# Designing a minibinder against an N-acetyltransferase domain protein

The target is an N-acetyltransferase domain-containing protein from Acidobacteriota, and the sequence may cover just one domain.

Target sequence: MSSMSAIAYRQACKSDIPAMARLRSLEWGEENYWRNRIDGYMDCKFHPQHGLKQRVVFVAVQTNFMVGFVAGHLTRRNDCDGELEWINVIPSRRGSGVALELLRRLAEWFAEHGARRICVDVDPANTAARRFYTKHGAGDLNRHWLVWDDISVVLAS

The binder is a helical miniprotein of 67 residues.

Starting sequence: MTLENQIEAVLKQLEKISPKQGERFRKAIAENPDPAERSEILNSYAHLGGLDDYLDDIKKNPPPEFQ

Predicted complex (target, then binder):
């Protein structure tokens, strides 16, 4: 009986960018556009409004295959300490707990940096993402933004 | 640079990146005549499209086609 490889969660490196870009492009945009945007984000050449330089990207990998990633950074936006920039999971692993574990890794990073109040910009039409965030403790801030008043609630579950 | 010109500039960039995102932005603007709401919609779609720096830049240095 063979065992299946566990999913490994780690910080991203530059060689992960093509896989992350492919995941983003499943929603919209070309892969090359996302390669450039993710690379610029990681190198602090792309600056989300009010975003600070401290940023992190975590990937979820099974064997050599990426199943998801999450990105976030410290910020001054919306009177928040941090911002969740992107979270993506391959379609076949949605609902399996990968997104939650990625969010927990990001929450740990925020806590280590003294960040508690975290915001995320969500397309109002993306009901699946909004449900995921609210299920895990986020509340409404306004039309496009959700907020965790204290991201550590993610760590308690 | 006027709000209308900012909207047009961001729309042109967003349509190049994703026709689908451009159409969503255009529809959201058309459905909301209030300038304050249009400004919020502009900022969100610019952010979602990775155009935060672009929008800030054109406010300071308007492109020739919007002067």
């Amino acid at each position: 009986m063979s065992s299946m490889s566990a999913i490994a969660y780690r910080q991203a490196c530059k060689s992960d960018i093509p896989a992350m870009a492919r995941l983003r492009s499943l929603e919209w945009g070309e892969e090359n556009y996302w390669r450039n945007r993710i690379d610029g984000y990681m190198d602090c050449k792309f600056h989300p409004q009010h975003g600070l330089k401290q940023r992190v990207v975590f990937v979820a990998v099974q064997t050599n295959f990426m199943v998801g990633f999450v990105a976030g950074h410290l910020t001054r936006r919306n009177d928040c300490d941090g911002e969740l920039e992107w979270i993506n999971v391959i379609p076949s692993r949605r609902g399996s707990g990968v997104a939650l574990e990625l969010l927990r890794r990001l929450a740990e990073w925020f806590a280590e940096h003294g960040a508690r109040r975290i915001c995320v910009d969500v397309d109002p039409a993306n009901t699946a993402a909004r449900r995921f965030y609210t299920k895990h403790g986020a509340g409404d801030l306004n039309r496009h933004w959700l907020v965790w008043d204290d991201i550590s609630v993610v760590l308690a579950s | 640079m006027t709000l209308e010109n900012q909207i047009e500039a961001v729309l042109k960039q967003l349509e190049k990146i994703s026709p689908k995102q451009g159409e969503r932005f255009r529809k959201a603007i058309a459905e909301n005549p209030d300038p304050a709401e249009r400004s919020e919609i502009l900022n969100s779609y610019a952010h979602l499209g990775g155009l935060d720096d672009y929008l800030d830049d054109i406010k300071k240095n308007p492109p020739p086609e919007f002067q």

The target's site combines aromatic surfaces (Trp28, Tyr33, His144, Trp145), acids (Glu83, Asp121, Asp123) and arginines (Arg37, Arg77, Arg143), along with a loop carrying Gln49. Every structure and effect here comes from computation, without experimental confirmation. Each mutant is compared with the working design, the best so far, and mutations always refer to the binder.

## 1. Positions 44, 49, 52 and 53

If you changed Ser44 to Asn, Gly49 to Lys, Asp52 to Phe and Asp53 to Leu, what would you anticipate? A steep decline in predicted binding.

In the starting design, Asp52 forms a salt bridge with target Arg77, and Asp53 hydrogen-bonds to the backbone of target His47. Hydrophobic side chains can do neither. The mutant cannot be placed reliably, though, and any of the four mutations could be responsible.

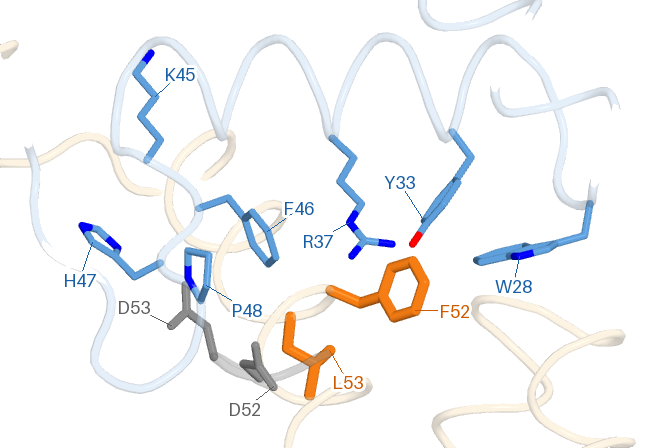
Asp52 to Phe and Asp53 to Leu, overlaid on the earlier pose near target His47 and Pro48, with old side chains gray, new ones orange and target residues blue. The close-ups each come from a single predicted structure, whose polar contacts are dashed; the text counts only contacts that most of the models share.

## 2. Positions 32, 44, 53 and 56

How would you summarise the effect of Asn32 to Leu, Ser44 to Asp, Asp53 to Ser and Asp56 to Asn? Greatly reduced binding, by prediction.

Ser44 hydrogen-bonds to target Asp121 and His144, so an aspartate there would set one acid against another. That is only one possible cause, since the mutations come together and leave no dependable structure.

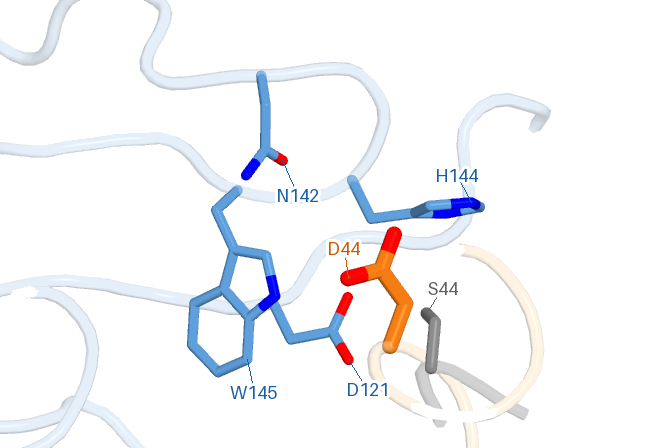
Ser44 to Asp, overlaid on the earlier pose beside target Asp121, His144 and Trp145.

## 3. Positions 24, 45, 47 and 53

What is the verdict on Arg24 to His, Tyr45 to Lys, His47 to Tyr and Asp53 to Asn? They are predicted to be highly detrimental.

Binder Arg24 pairs with target Asp123, while binder His47 hydrogen-bonds to target Arg77 and Glu83. Both sets of contacts are put at risk, but the mutant's placement is too uncertain to apportion blame.

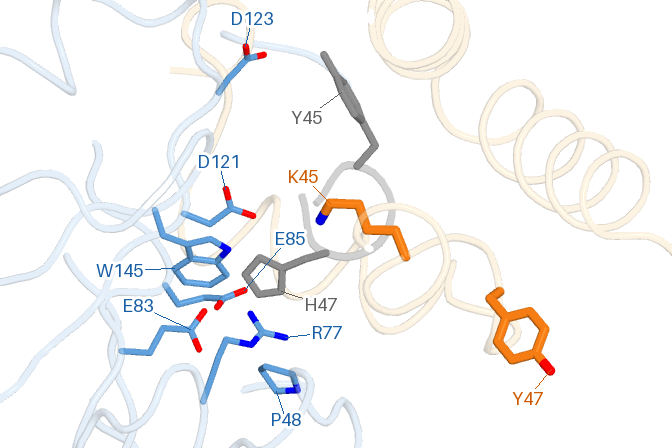
His47 to Tyr and Tyr45 to Lys, overlaid on the earlier pose near target Arg77, Glu83, Asp121 and Asp123.

## 4. Positions 6, 17, 47 and 52

Can you tell whether Gln6 to Lys, Ile17 to Gly, His47 to Asp and Asp52 to Glu damage the interface? Yes, predicted binding suffers badly.

Ile17 lies against target Trp28 and Tyr33, and glycine removes that side chain. Aspartate at 47 would bring a negative charge toward target Glu83 and Asp121. Either might explain why no convincing complex emerges.

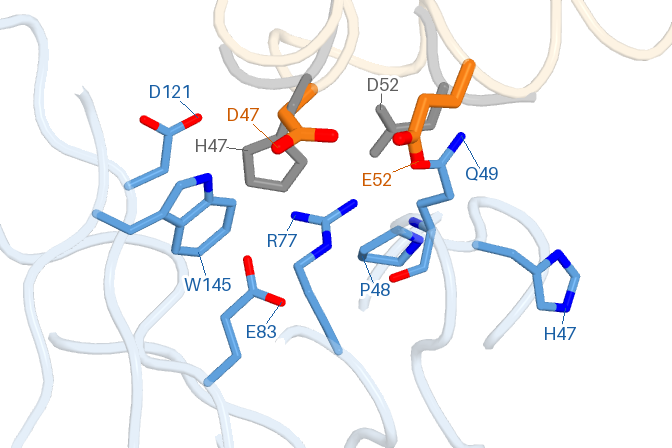
His47 to Asp and Asp52 to Glu, overlaid on the earlier pose near target Gln49, Arg77, Glu83 and Asp121.

## 5. Positions 18, 37, 52 and 53

With Ser18 to Asp, Glu37 to Asp, Asp52 to Asn and Asp53 to Pro, does the binder hold more tightly? No, modelled binding is far weaker.

Asn52 lacks the charge that pairs with target Arg77, Asp37 has less reach toward target Arg143, and proline may distort the fourth helix. With the pose unresolved, these remain guesses.

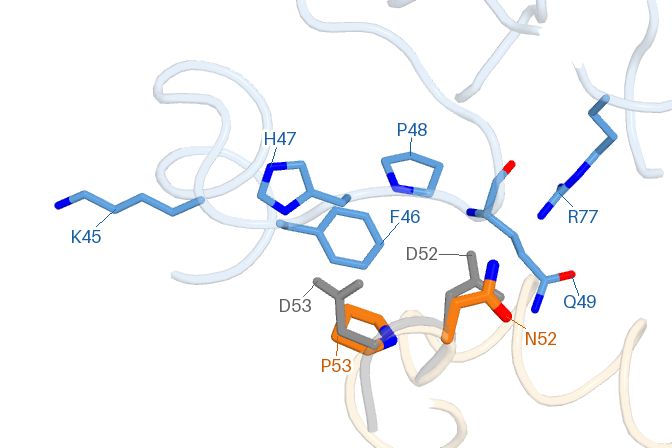
Asp52 to Asn and Asp53 to Pro, overlaid on the earlier pose near target His47, Gln49 and Arg77.

## 6. Position 49

What would you expect from Gly49 to Tyr alone? A decline in predicted binding.

Gly49, at the end of the third helix, hydrogen-bonds through its backbone to target Tyr33. The mutant has no reliable placement, which suggests that so close an approach leaves too little room for a large ring.

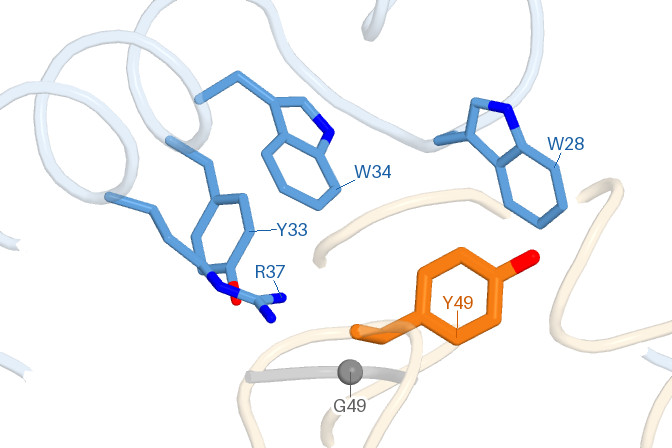
Gly49 to Tyr beside target Trp28, Tyr33, Trp34 and Arg37.

## 7. Positions 37, 44, 48 and 53

What is the net effect of Glu37 to Val, Ser44 to Arg, Leu48 to Ile and Asp53 to Glu? Predicted binding is essentially unaltered.

Arg44 makes salt bridges with target Asp121 and Asp123, but the binder loses those from Glu37 to target Arg143 and from Asp52 to target Arg77. Ile48 leans on target Trp28 where leucine met target Asp121, and Glu53 keeps the aspartate's contacts. Gains and losses may cancel, and the working design stays.

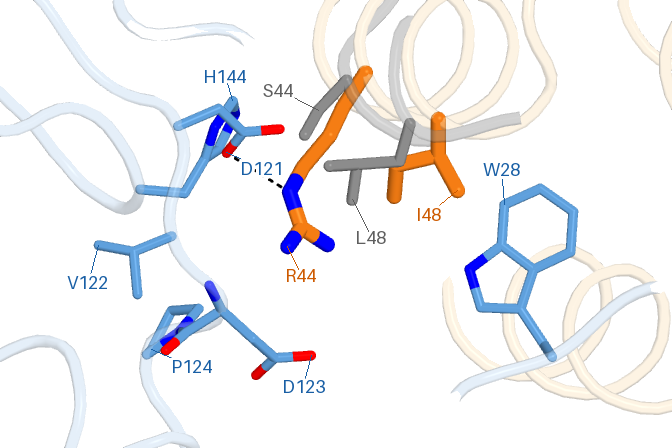
Ser44 to Arg and Leu48 to Ile near target Trp28, Asp121, Asp123 and His144.

## 8. Position 44

Your verdict on Ser44 to Thr? Neutral in the prediction, so it is not kept.

Threonine still rests against target His144 but lacks serine's hydrogen bonds to that residue and to target Asp121. Those bonds appear dispensable here.

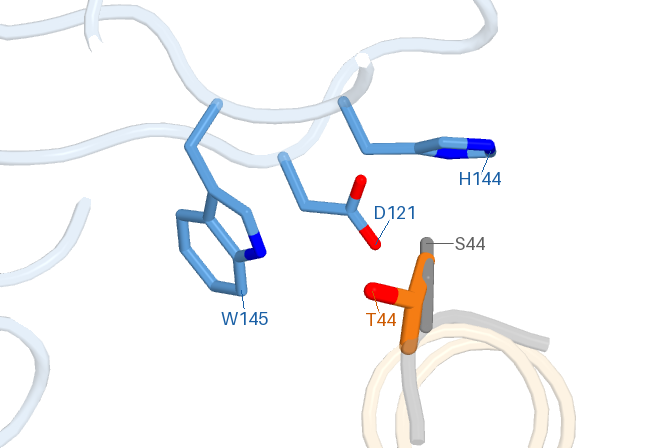
Ser44 to Thr beside target Asp121, His144 and Trp145.

## 9. Position 47

Does His47 to Leu harm the interface? Yes, computed binding suffers severely.

This third-helix histidine sits against target Arg77 and Asp121 and hydrogen-bonds to target Arg77 and Glu83. Its ring can both donate and accept hydrogen bonds, whereas leucine's side chain does neither. Leaving those charges unsatisfied may be why the mutant finds no settled position.

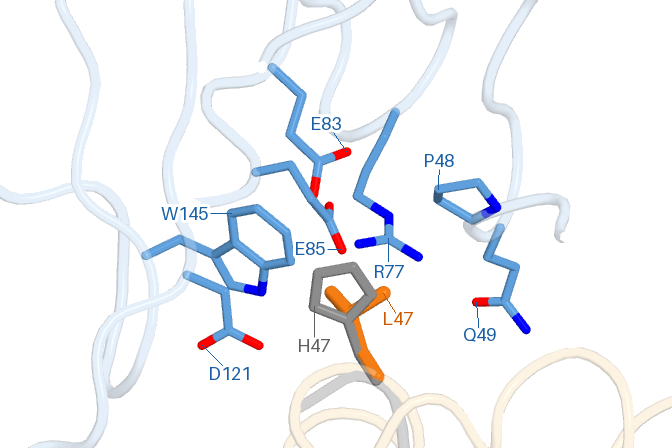
His47 to Leu, overlaid on the earlier pose among target Arg77, Glu83, Asp121 and Trp145.

## 10. Position 50

Does Gly50 to Ala bind more tightly than the working design? No, it is predicted to bind more weakly.

Gly50 only grazes target Tyr33, Arg37 and Phe46, so its contacts do not explain why the pose becomes uncertain. Perhaps this loop needs a backbone shape that glycine adopts most easily.

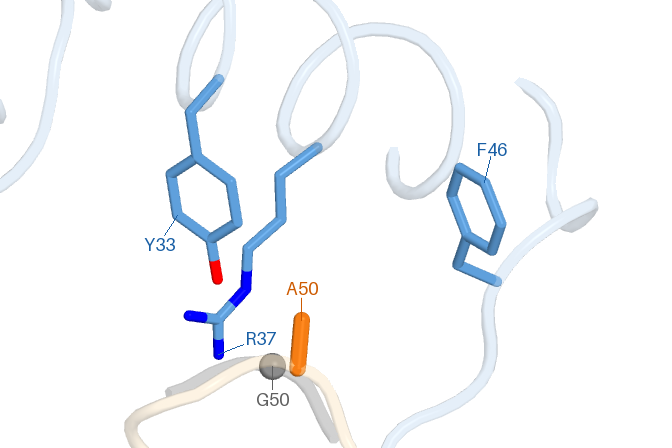
Gly50 to Ala near target Tyr33, Arg37 and Phe46.

## 11. Position 47

If you tried His47 to Tyr on its own, what would you anticipate? A sharp drop in predicted binding.

No trustworthy complex forms, so this mutation alone could account for the third mutant's result. Tyrosine offers a ring and a hydroxyl, but probably cannot reproduce histidine's bonds to target Arg77 and Glu83 in the same space. Size and polar geometry both seem to matter.

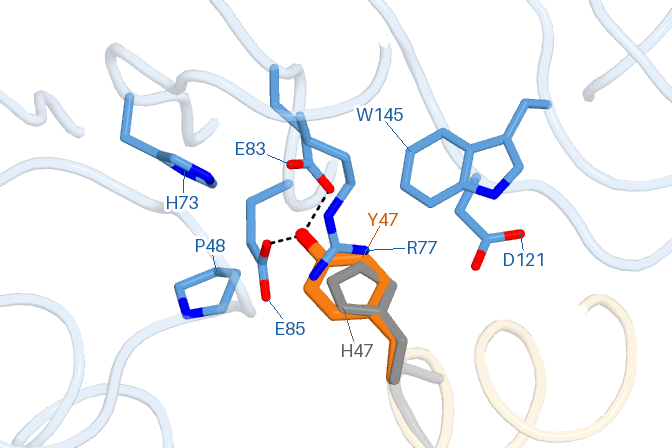
His47 to Tyr among target Arg77, Glu83, Glu85, Asp121 and Trp145.

## 12. Position 18

What does Ser18 to Thr mean for binding? The prediction is practically unaltered, and serine stays.

In this loop, threonine preserves the contact with target Trp28 and adds a hydrogen bond to the backbone of target Gly29. Meanwhile, the backbone bonds to target Arg37 pass from binder His47 and Leu48 to Gly50. The contacts are rearranged without a net gain.

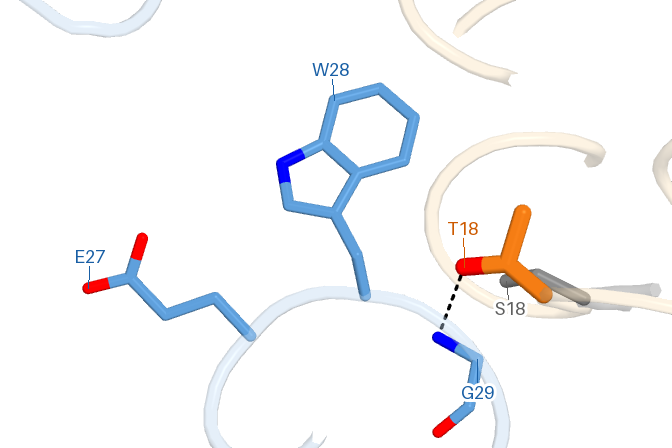
Ser18 to Thr beside target Glu27, Trp28 and Gly29.

## 13. Position 32

And the verdict on Asn32 to Met? Strongly detrimental, as modelled.

Asn32 hardly reaches target Arg143, so contacts cannot explain why the mutant's placement becomes unreliable. Asparagine may help shape the binder's own loop, which would also fit the second mutant, with leucine here.

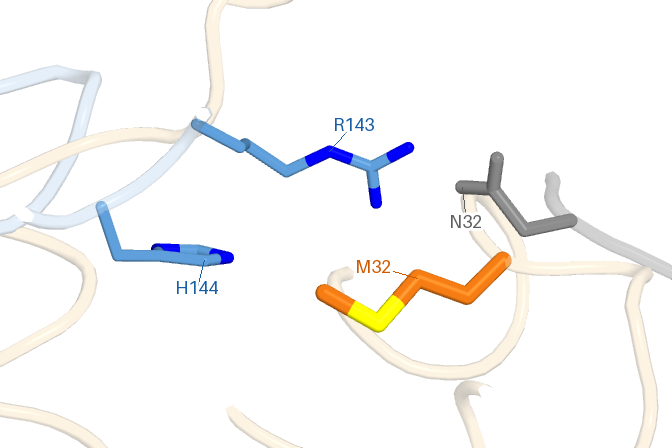
Asn32 to Met, overlaid on the earlier pose near target Arg143 and His144.

## 14. Position 17

Would Ile17 to Lys damage the interface? Yes, predicted binding falls a long way.

Ile17, at the end of the first helix, covers target Trp28 and Tyr33. Lysine substitutes a flexible, charged chain for that compact hydrophobic one, a plausible reason why no stable arrangement is found.

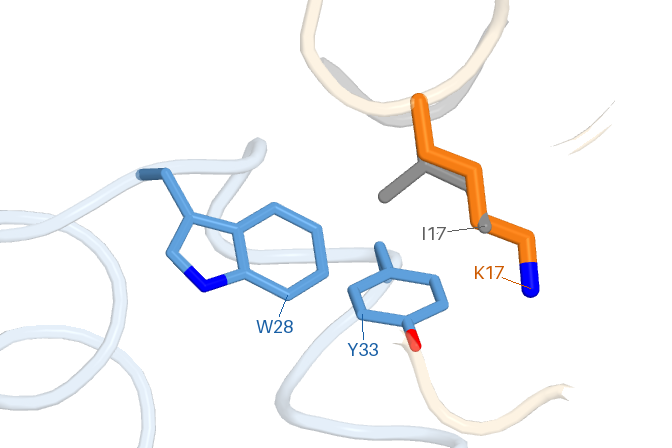
Ile17 to Lys beside target Trp28 and Tyr33.

## 15. Position 17

Does Ile17 to Val bind more tightly? No, computed binding is essentially unchanged, and isoleucine stays.

Valine keeps the contact with target Tyr33 but gives up target Trp28, and the backbone bonds from binder His47 and Leu48 to target Arg37 lapse. Set beside lysine, it suggests that hydrophobic character matters more here than exact size.

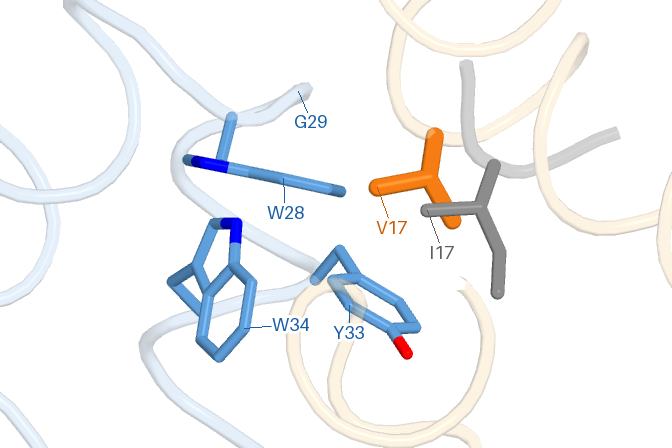
Ile17 to Val near target Trp28, Gly29, Tyr33 and Trp34.

## 16. Position 52

What would you anticipate from Asp52 to Arg? A large decline in predicted binding.

Asp52 nestles against target Pro48 and Gln49 and pairs with target Arg77. The seventh mutant tolerated losing that salt bridge, so the trouble is more likely arginine's bulk or its repulsion by target Arg77. There is no reliable pose to confirm this.

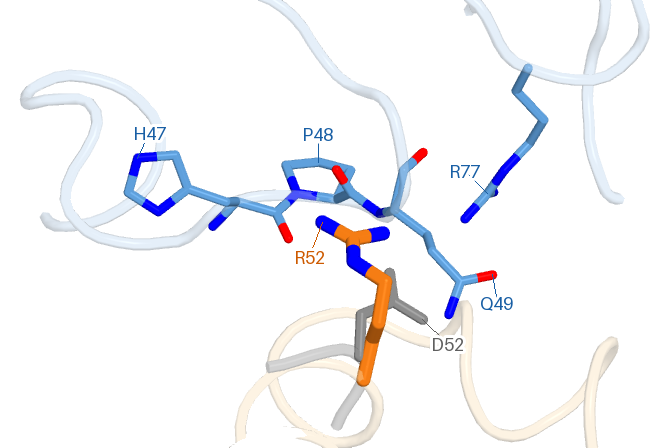
Asp52 to Arg, overlaid on the earlier pose near target Pro48, Gln49 and Arg77.

## 17. Position 21

How would you sum up Gln21 to Tyr? Greatly enhanced binding is predicted, and this mutant becomes the working design.

Gln21, in the second helix, already touches target Trp28. Tyrosine keeps that contact and also reaches target Asp123, and its broad, rigid ring probably suits the tryptophan better than a flexible amide does. Elsewhere, binder Asp53 gains a hydrogen bond to target His47, while Leu48 leaves target Asp121.

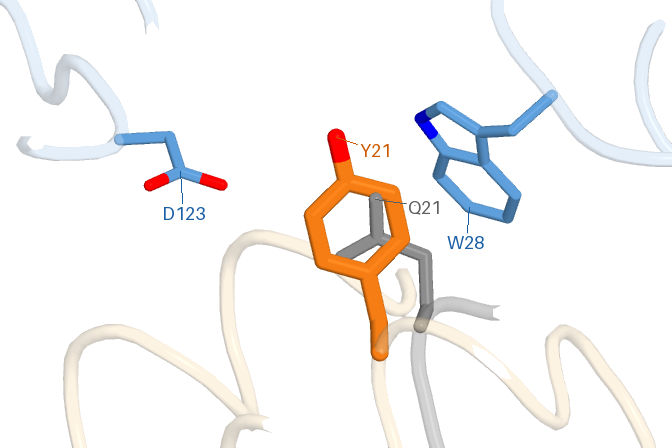
Gln21 to Tyr beside target Trp28 and Asp123.

## 18. Position 48

With Tyr21 in place, what is the verdict on Leu48 to Gln? It is predicted to be neutral and is not adopted.

Glutamine keeps the backbone bond to target Arg37 and trades leucine's contact with target Trp28 for hydrogen bonds to the side chain and backbone of target Asp121. Polar bonding seems to repay the lost hydrophobic contact and little more.

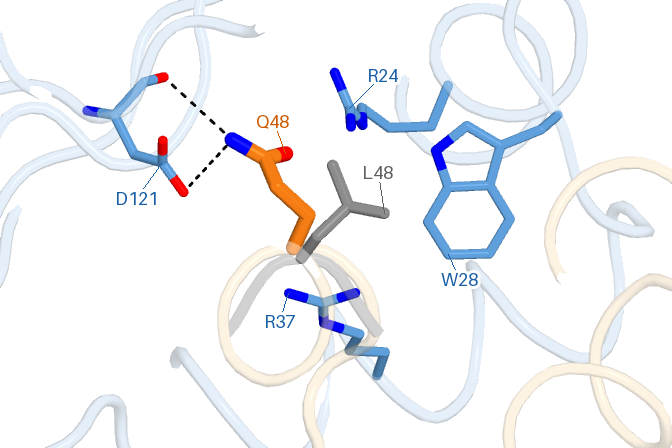
Leu48 to Gln among target Arg24, Trp28, Arg37 and Asp121.

## 19. Positions 37, 48, 49 and 52

Do Glu37 to Val, Leu48 to Gln, Gly49 to Ala and Asp52 to Glu damage the interface? No, predicted binding benefits greatly, and all four are carried forward.

The pose shifts. Val37 lies against target Arg143 in place of a salt bridge, and Gln48 bonds to target Asp121. Ala49 retains the backbone bond to target Tyr33, apparently fitting where tyrosine does not. Glu52 keeps the pairing with target Arg77, while binder His47 gains contact with target Trp145. Gln48 alone was neutral and the others were never tested singly, so the credit belongs to the group.

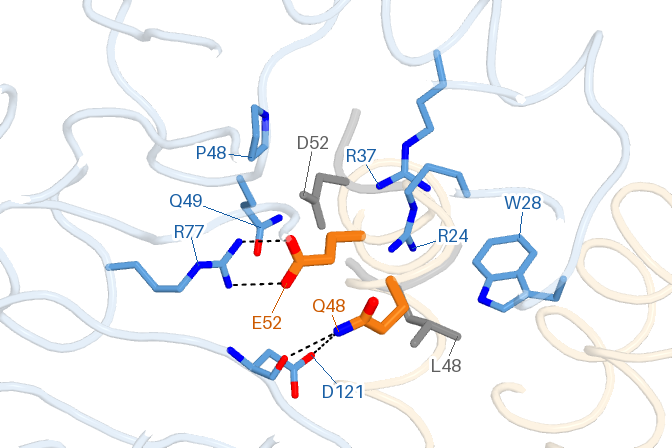
Leu48 to Gln and Asp52 to Glu near target Arg37, Gln49, Arg77 and Asp121.

## What this target wants from a binder

The best design combines Gln21 to Tyr, Glu37 to Val, Leu48 to Gln, Gly49 to Ala and Asp52 to Glu. Its interface is modelled with confidence, and it is predicted to bind far better than the starting design.

Final sequence: MTLENQIEAVLKQLEKISPKYGERFRKAIAENPDPAVRSEILNSYAHQAGLEDYLDDIKKNPPPEFQ

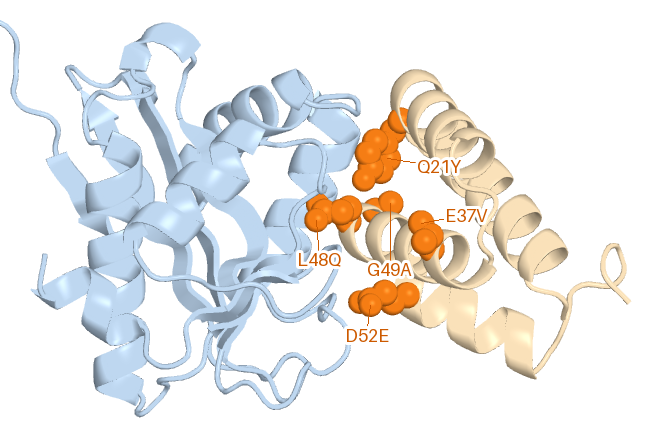
The final complex, with the target pale blue, the binder pale orange and side chains that differ from the start as orange spheres.

The predictions favor covering target Trp28 and Tyr33 with a branched hydrophobic residue at binder position 17 and a tyrosine at 21, the only mutation that helps on its own. They favor histidine at 47, which in the final design bonds to target Glu83 and Asp121. They also favor a small residue at 49, glycine at 50 and an acid at 52 facing target Arg77.

Binder Arg24 pairs with target Asp123, and Asp53 and Asp56 bond to target Gln49, though none of these is tested alone. Positions 18 and 44 accept serine or threonine, and 48 accepts leucine or glutamine. Valine at 37 is supported only as part of a combination.

The predictions argue against lysine at 17, methionine in place of Asn32, leucine or tyrosine at 47, a large ring at 49, even alanine at 50, and arginine at 52.